How does a small protein grip a surface that offers mostly grease? This site on a phasin from Hyphomicrobiales is helical and rich in alanine, methionine, leucine and phenylalanine, with a few polar side chains among them. Nonpolar groups have no strongly directional bonds to guide them, so a binder must fit largely by shape.

Target sequence: MTDEKRGYEIPTEMRDFAEKSVEQARKAMDGFIGAAQRAMDTFDGSANPVQTSAVDLSRRSLALAEQNLGAAFEHAQRLVRAKDPAEAMRLQAEFVQSQFQAMQSQMREFGGLMQNAAGQAAKTAQSAAESVTPRGGKKS

The starting binder has 83 residues and three helices: SDETKSFADFFRKYNSFQFSLFIEFDKIEEEAEKNGLSPEEVEKKQLEEVRKLAKEYLLKGLEKHPDNPIIKILFKILFLPLL

Predicted complex (target, then binder):
Amino acid sequence: MTDEKRGYEIPTEMRDFAEKSVEQARKAMDGFIGAAQRAMDTFDGSANPVQTSAVDLSRRSLALAEQNLGAAFEHAQRLVRAKDPAEAMRLQAEFVQSQFQAMQSQMREFGGLMQNAAGQAAKTAQSAAESVTPRGGKKS
Amino acid sequence: SDETKSFADFFRKYNSFQFSLFIEFDKIEEEAEKNGLSPEEVEKKQLEEVRKLAKEYLLKGLEKHPDNPIIKILFKILFLPLL
Repeated sequence: MTDEKRGYEIPTEMRDFAEKSVEQARKAMDGFIGAAQRAMDTFDGSANPVQTSAVDLSRRSLALAEQNLGAAFEHAQRLVRAKDPAEAMRLQAEFVQSQFQAMQSQMREFGGLMQNAAGQAAKTAQSAAESVTPRGGKKS
Repeated sequence: SDETKSFADFFRKYNSFQFSLFIEFDKIEEEAEKNGLSPEEVEKKQLEEVRKLAKEYLLKGLEKHPDNPIIKILFKILFLPLL
């Protein structure tokens, strides 16, 4: 059996619900990301070098998450609109390939940020050990 | 609120996924230098780890939030395509 029997792959009602659900999830996520960014902005102005490095790492991690979520939402919307299973499979394969390549690049960048943060923590700990005990070292 | 806690859990799990992925990618690159793996072999191993971790974090997220359709959509959107 080589041909489709219905001429239409996804029921319209199901597609509309899926599109609405994806849109609602995106709006809710954007709101949360904005709130997290504002919280980090408030924290940013008062910190020693270790705390500044941790906030920078957190800010970049959030930006990477926002970028990856944006790509995932766009992909989800394209999948919802796919006319047949063959188109959906092509979209899926293309997305996996592009996201894998993005992940490789993001992991190299993220690793560099983590090395910088660890280096700053080591410098701060050594300087504090030579003069004064670090204030934040034993919090749970 | 419950919604804020659910989004915070989503981001916490996503960050854990990224950190775990970084650790595993670093291990694979060290193995490649030591054992002379080709770039194609490294890529295959890295993709296998992406799939393994994506499955792990998808399942954790869906189990943690059984009654929250928006959060479940977020986990599915991010992790299901990677499997």

Every structure and binding outcome here is a computational prediction, with no experimental measurement behind it. Each trial mutates the working design, meaning the best binder so far. Residues belong to the binder unless identified as the target's.

## Trial 1: Positions 14, 47 and 74

Problem: What does Y14→F/L47→F/L74→A, one mutation per helix, do?

Solution: Predicted binding is weaker. F14 still lies against target A65 and N68 but lacks the hydroxyl for hydrogen bonding to the latter. F47 trades target F100 for V96, and the small A74 keeps target M29 while losing A25 and F73. Any of these could contribute.

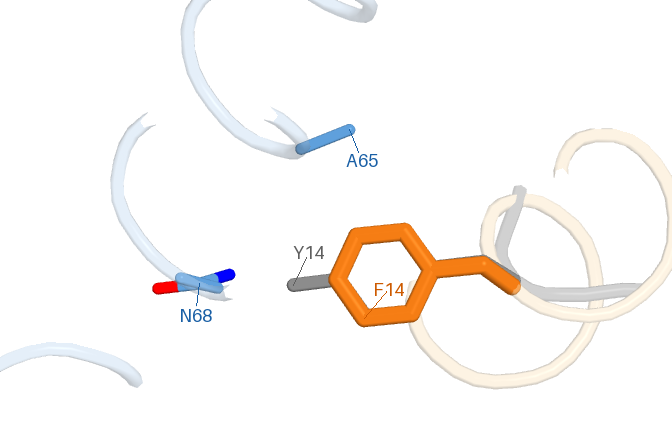
Y14→F beside target A65 and N68, with the old side chain gray, the new one orange and target residues blue. Dashes in these pictures mark polar contacts in a single prediction; only those that persist from model to model count as bonds in the text.

## Trial 2: Reversing a charge

Problem: How does E43→R fare in helix 2?

Solution: It is predicted to be harmful. Arginine touches target F100 just as glutamate does, but elsewhere L21 loses target M107 and V50 loses target M103. The cost may lie in that disturbed packing.

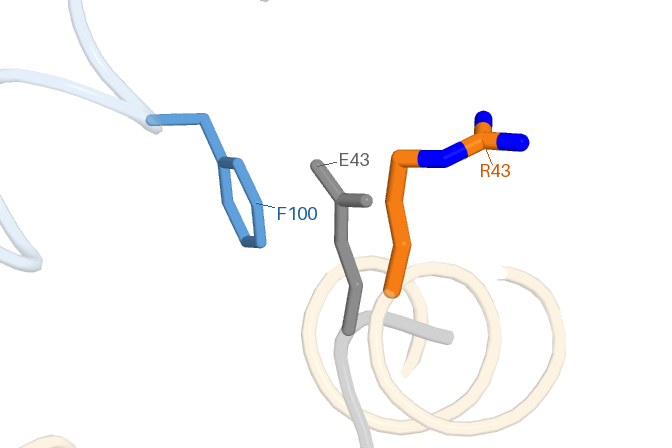
E43→R next to target F100.

## Trial 3: Reshaping helix 1

Problem: What follows from F10→I/F11→W/L21→I?

Solution: The trio gives weaker predicted binding. F11 nestles among target F32, I33, L62, A65 and L69, whereas the bulkier tryptophan reaches only F32 and L62. I10 loses target L69, and I21 leaves target M107. A poorer fit at 11 is plausible, though not isolated here.

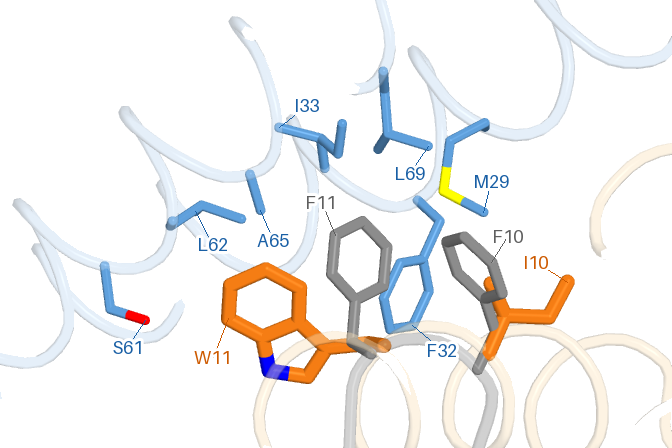
F11→W and F10→I with target M29, F32, I33, L62, A65 and L69.

## Trial 4: Three phenylalanines

Problem: What happens with F7→I/F10→N/F22→Y in helix 1?

Solution: Predicted binding is far weaker, and the binder has no reliable placement. In the working design, F7 covers target A28 and F32, F10 covers target M29 and L69, and F22 meets target M107 and G111. Removing rings and adding polar groups may both suit these surfaces poorly.

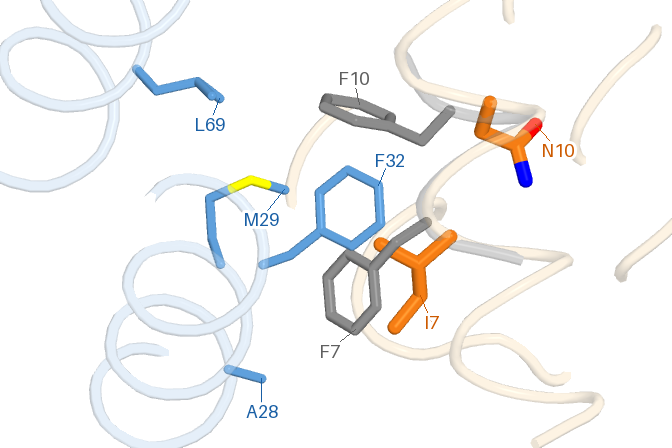
F7→I and F10→N overlaid on the earlier pose, near target A28, M29, F32 and L69.

## Trial 5: A methionine and two charges

Problem: Where does F11→M/E43→R/L80→E lead?

Solution: The set is predicted to be very harmful, leaving the binding geometry uncertain. Flexible methionine replaces the ring seated between target F32 and L69, and E43→R is already unfavorable alone. L80, in helix 3, has no lasting target contact, so contacts cannot explain any effect of its new charge.

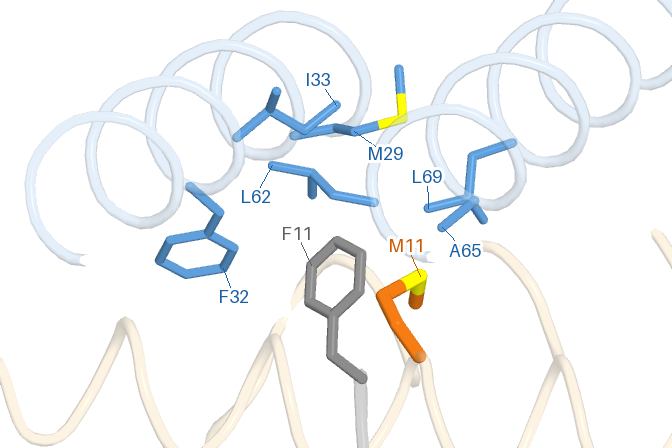
F11→M among target M29, F32, I33, L62, A65 and L69.

## Trial 6: Tryptophan at 25

Problem: What is the effect of F25→W in helix 1?

Solution: This one mutation makes predicted binding far weaker, with no dependable pose. F25 rests against target Q104 and M107, where there may be too little room for tryptophan's double ring.

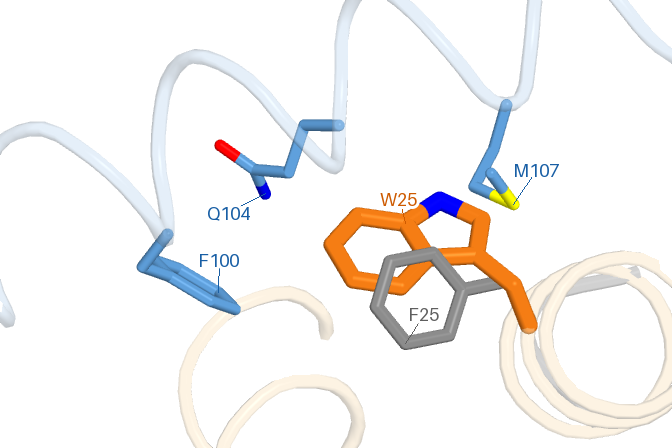
F25→W overlaid on the earlier pose, with target F100, Q104 and M107.

## Trial 7: Positions 17, 21 and 82

Problem: How does the binder respond to F17→V/L21→Y/L82→R?

Solution: Predicted binding is much weaker, and no convincing complex emerges. F17 in helix 1 and L82 in helix 3 both touch target M103, while L21 touches target M107. Methionines generally favor nonpolar neighbors, so the smaller valine, added hydroxyl and new charge are all suspects.

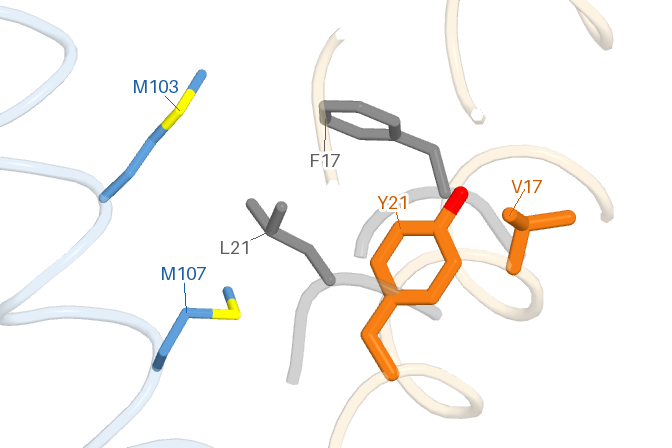
L21→Y and F17→V overlaid on the earlier pose, beside target M103 and M107.

## Trial 8: Valine at 70

Problem: What comes of I70→V in helix 3?

Solution: Predicted binding is stronger, and the working design takes on this mutation. I70 presses on target A25, while V70, one carbon smaller, only grazes target A25 and A28. Elsewhere, Q18 gains a hydrogen bond to target Q106, F22 reaches that same glutamine and F25 reaches target M103, although L21 loses target M107 and F22 loses target G111. Trimming one side chain may let the rest settle more comfortably.

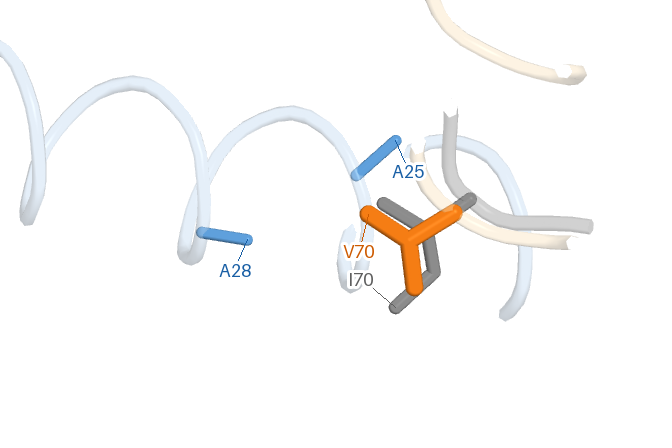
I70→V beside target A25 and A28.

## Trial 9: Aliphatic side chains

Problem: What does Y14→L/L21→I/F22→I do to helix 1?

Solution: It is predicted to be harmless but brings no clear gain, so it is not kept. L14 holds target A65 and swaps target N68 for L69, and I21 keeps leucine's current partner, target M103. I22 retains target Q106 and M107 but loses F110. Q18 gives up its hydrogen bond and leans on target L64 and A65, while A8 meets target F32. Gains and losses may cancel.

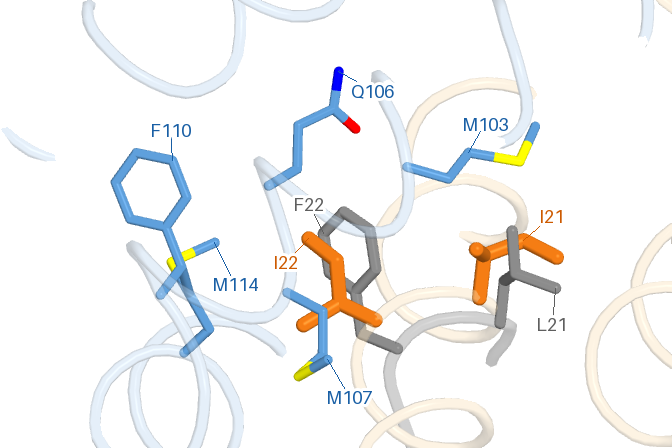
F22→I and L21→I near target M103, Q106, M107 and F110, with the old binder overlaid on the new pose.

## Trial 10: Tyrosine at 22

Problem: How does F22→Y fare on its own?

Solution: Predicted binding is far weaker. The ring keeps target M107 but exchanges target Q106 and F110 for G111. Q18's hydrogen bond and F25's contact with target M103 also vanish. Since isoleucine is tolerated here in trial 9, the hydroxyl's polarity or extra length is the likely trouble.

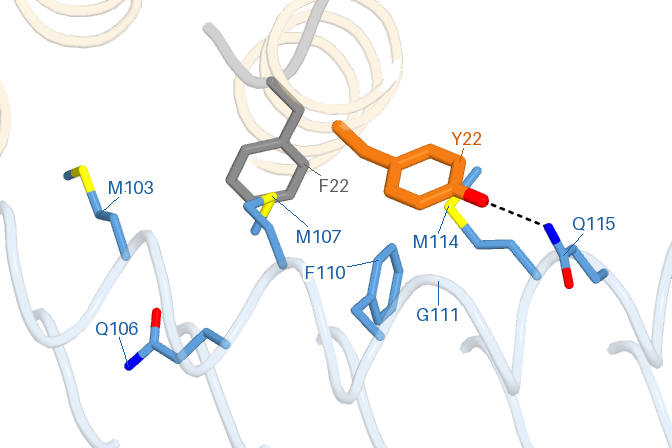
F22→Y among target Q106, M107, F110 and G111.

## Trial 11: Leucine at 11

Problem: What happens with F11→L in helix 1?

Solution: The swap is predicted to be very harmful. Leucine holds only target F32, letting go of I33, A65 and L69. Small contact shifts in the other helices do not compensate. With the tryptophan and methionine variants also faring poorly, this pocket seems to need phenylalanine's shape as well as its greasiness.

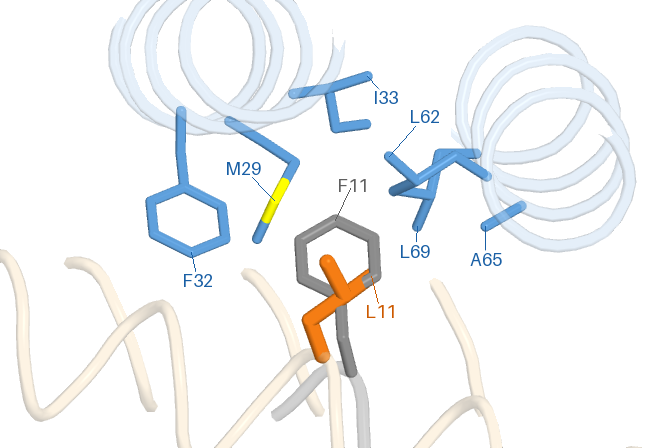
F11→L with target F32, I33, A65 and L69.

## Trial 12: Methionine at 43

Problem: What does E43→M change in helix 2?

Solution: Predicted binding becomes much weaker. Methionine lies against target F100 as glutamate does, so the contacts leave this unexplained. Both replacements tried here remove a negative charge, which may matter.

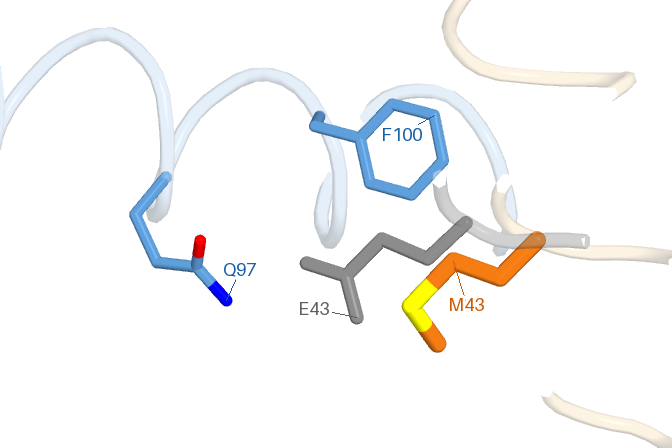
E43→M near target Q97 and F100.

## Trial 13: Tyrosine at 10

Problem: How does F10→Y play out in helix 1?

Solution: It is predicted to be highly harmful, and the binder's position becomes uncertain. F10 sits against target L69, which cannot offer a side-chain hydrogen bond. Burying an unpartnered hydroxyl there could be costly.

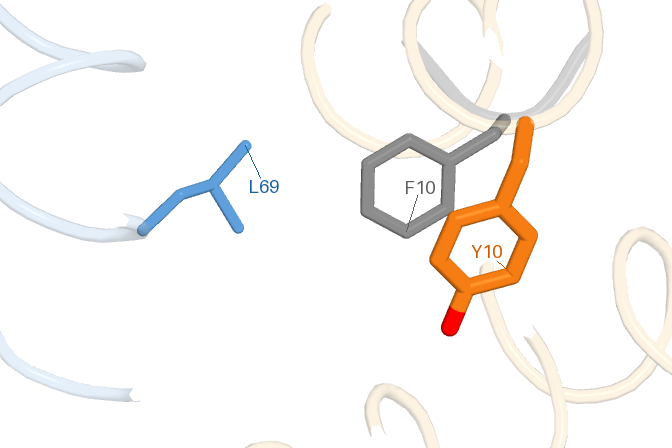
F10→Y next to target L69.

## Trial 14: Positions 19, 21 and 73

Problem: What results from F19→Y/L21→R/I73→M?

Solution: Predicted binding is far weaker, with no trustworthy pose. Beforehand, F19 just brushes target F110, L21 touches target M103, and I73 in helix 3 touches target A25. A charge beside methionine is a plausible liability, but the three effects cannot be separated.

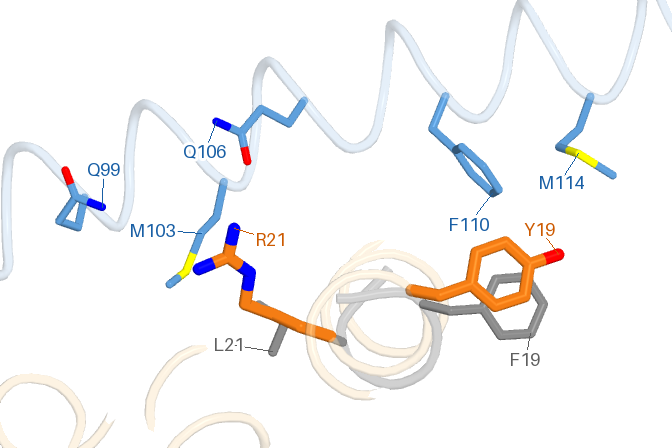
F19→Y and L21→R overlaid on the earlier pose, near target M103, Q106 and F110.

## Trial 15: Smaller side chains

Problem: What does L21→V/R51→A/L78→A do across the three helices?

Solution: The combination is predicted to be helpful, and all three mutations join the working design. V21 keeps target M103, A78 only skims the target L69 that leucine leans on, and position 51 stays clear of the target. Meanwhile, F11 gains target M29 and Y14 gains target L69. Q18 moves its hydrogen bond from target Q106 to N68, as Y14 loses its own bond to that asparagine. Less bulk may let helix 1 seat better, though no single mutation can be credited.

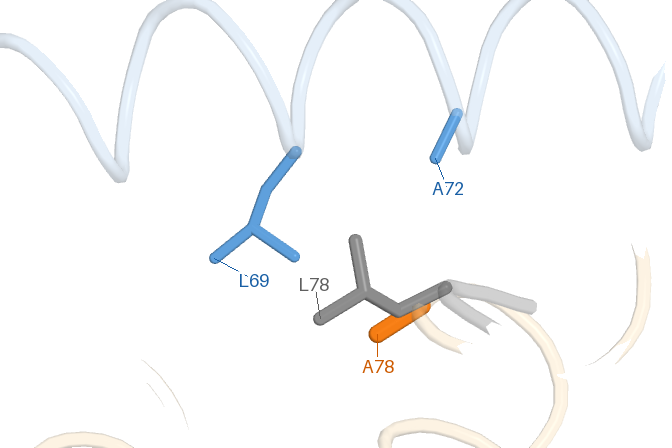
L78→A beside target L69 and A72.

## Trial 16: Alanine at 26

Problem: What is the effect of D26→A in helix 1?

Solution: Predicted binding is essentially unchanged, and the working design keeps D26. Either residue makes only glancing contact with target M107, suggesting that this position contributes little.

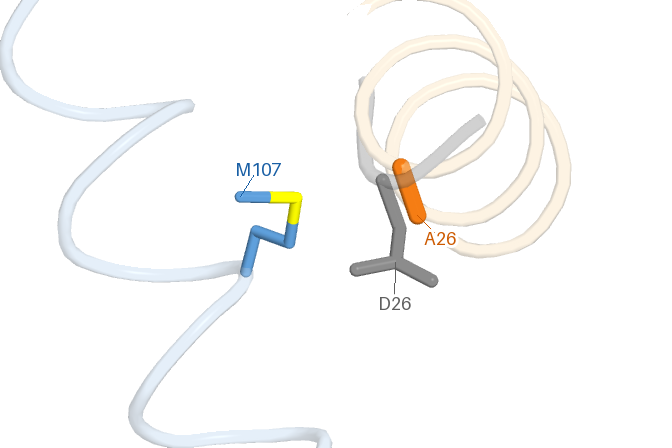
D26→A near target M107.

## Trial 17: Positions 25, 74 and 78

Problem: How does F25→D/L74→I/A78→L fare?

Solution: Predicted binding is far weaker, and the binder shifts. F25 spans target F100, M103, Q104 and M107, whereas aspartate holds none of them. I74 trades target F73 for A25, L78 returns to target L69, and F17 loses target M103. Putting a charge in place of a well-packed ring is the likeliest cause, though it is not tested alone.

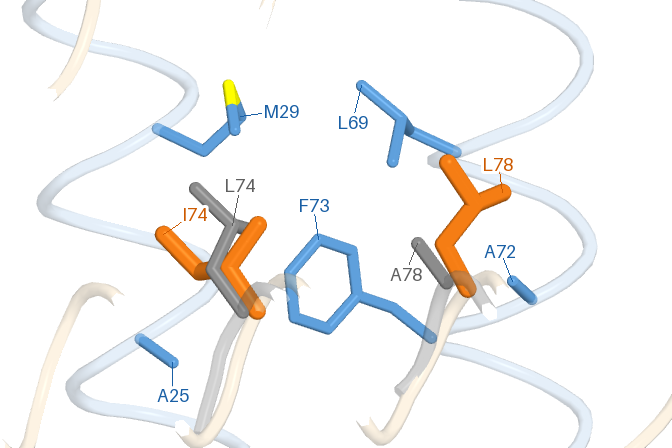
L74→I and A78→L with target A25, M29, L69, A72 and F73.

## What this target wants

The best design comes from trial 15 and carries L21→V/R51→A/I70→V/L78→A. Its predicted binding is far stronger than the starting binder's, and its interface is modelled with confidence.

Final sequence: SDETKSFADFFRKYNSFQFSVFIEFDKIEEEAEKNGLSPEEVEKKQLEEVAKLAKEYLLKGLEKHPDNPVIKILFKIAFLPLL

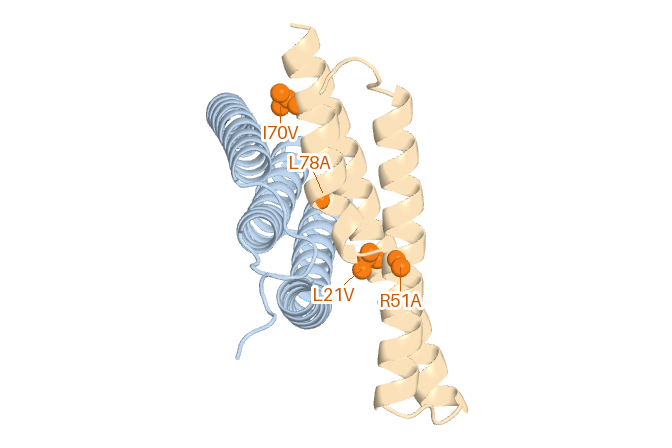
The whole final complex, with the target pale blue, the binder pale orange and side chains that differ from the start as orange spheres.

The predictions favor closely fitted nonpolar side chains on two patches. On one, F11 fills the pocket around target M29, F32, I33, L62, A65 and L69, supported by F7, F10 and Y14, with L74 and I77 reaching target F73. On the other, F22 and F25 cover target M107 and its neighbors, while F17, V21, V50 and L82 gather around target M103. Phenylalanine is preferred at 10, 11 and 25, and position 22 appears to accept isoleucine too.

Glutamate is favored at 43, beside target F100. The final model also has hydrogen bonds from Q18 to target N68, Q46 to target Q104 and the P81 backbone to target Q92, plus a salt bridge from E29 to target R108. No trial mutates these four binder residues.

Smaller side chains are favored at 70 and, as a group, at 21, 51 and 78. The predictions argue against hydroxyls at 10 and 22, leucine at 11 and tryptophan at 25, and more tentatively against new charges facing the target's methionines.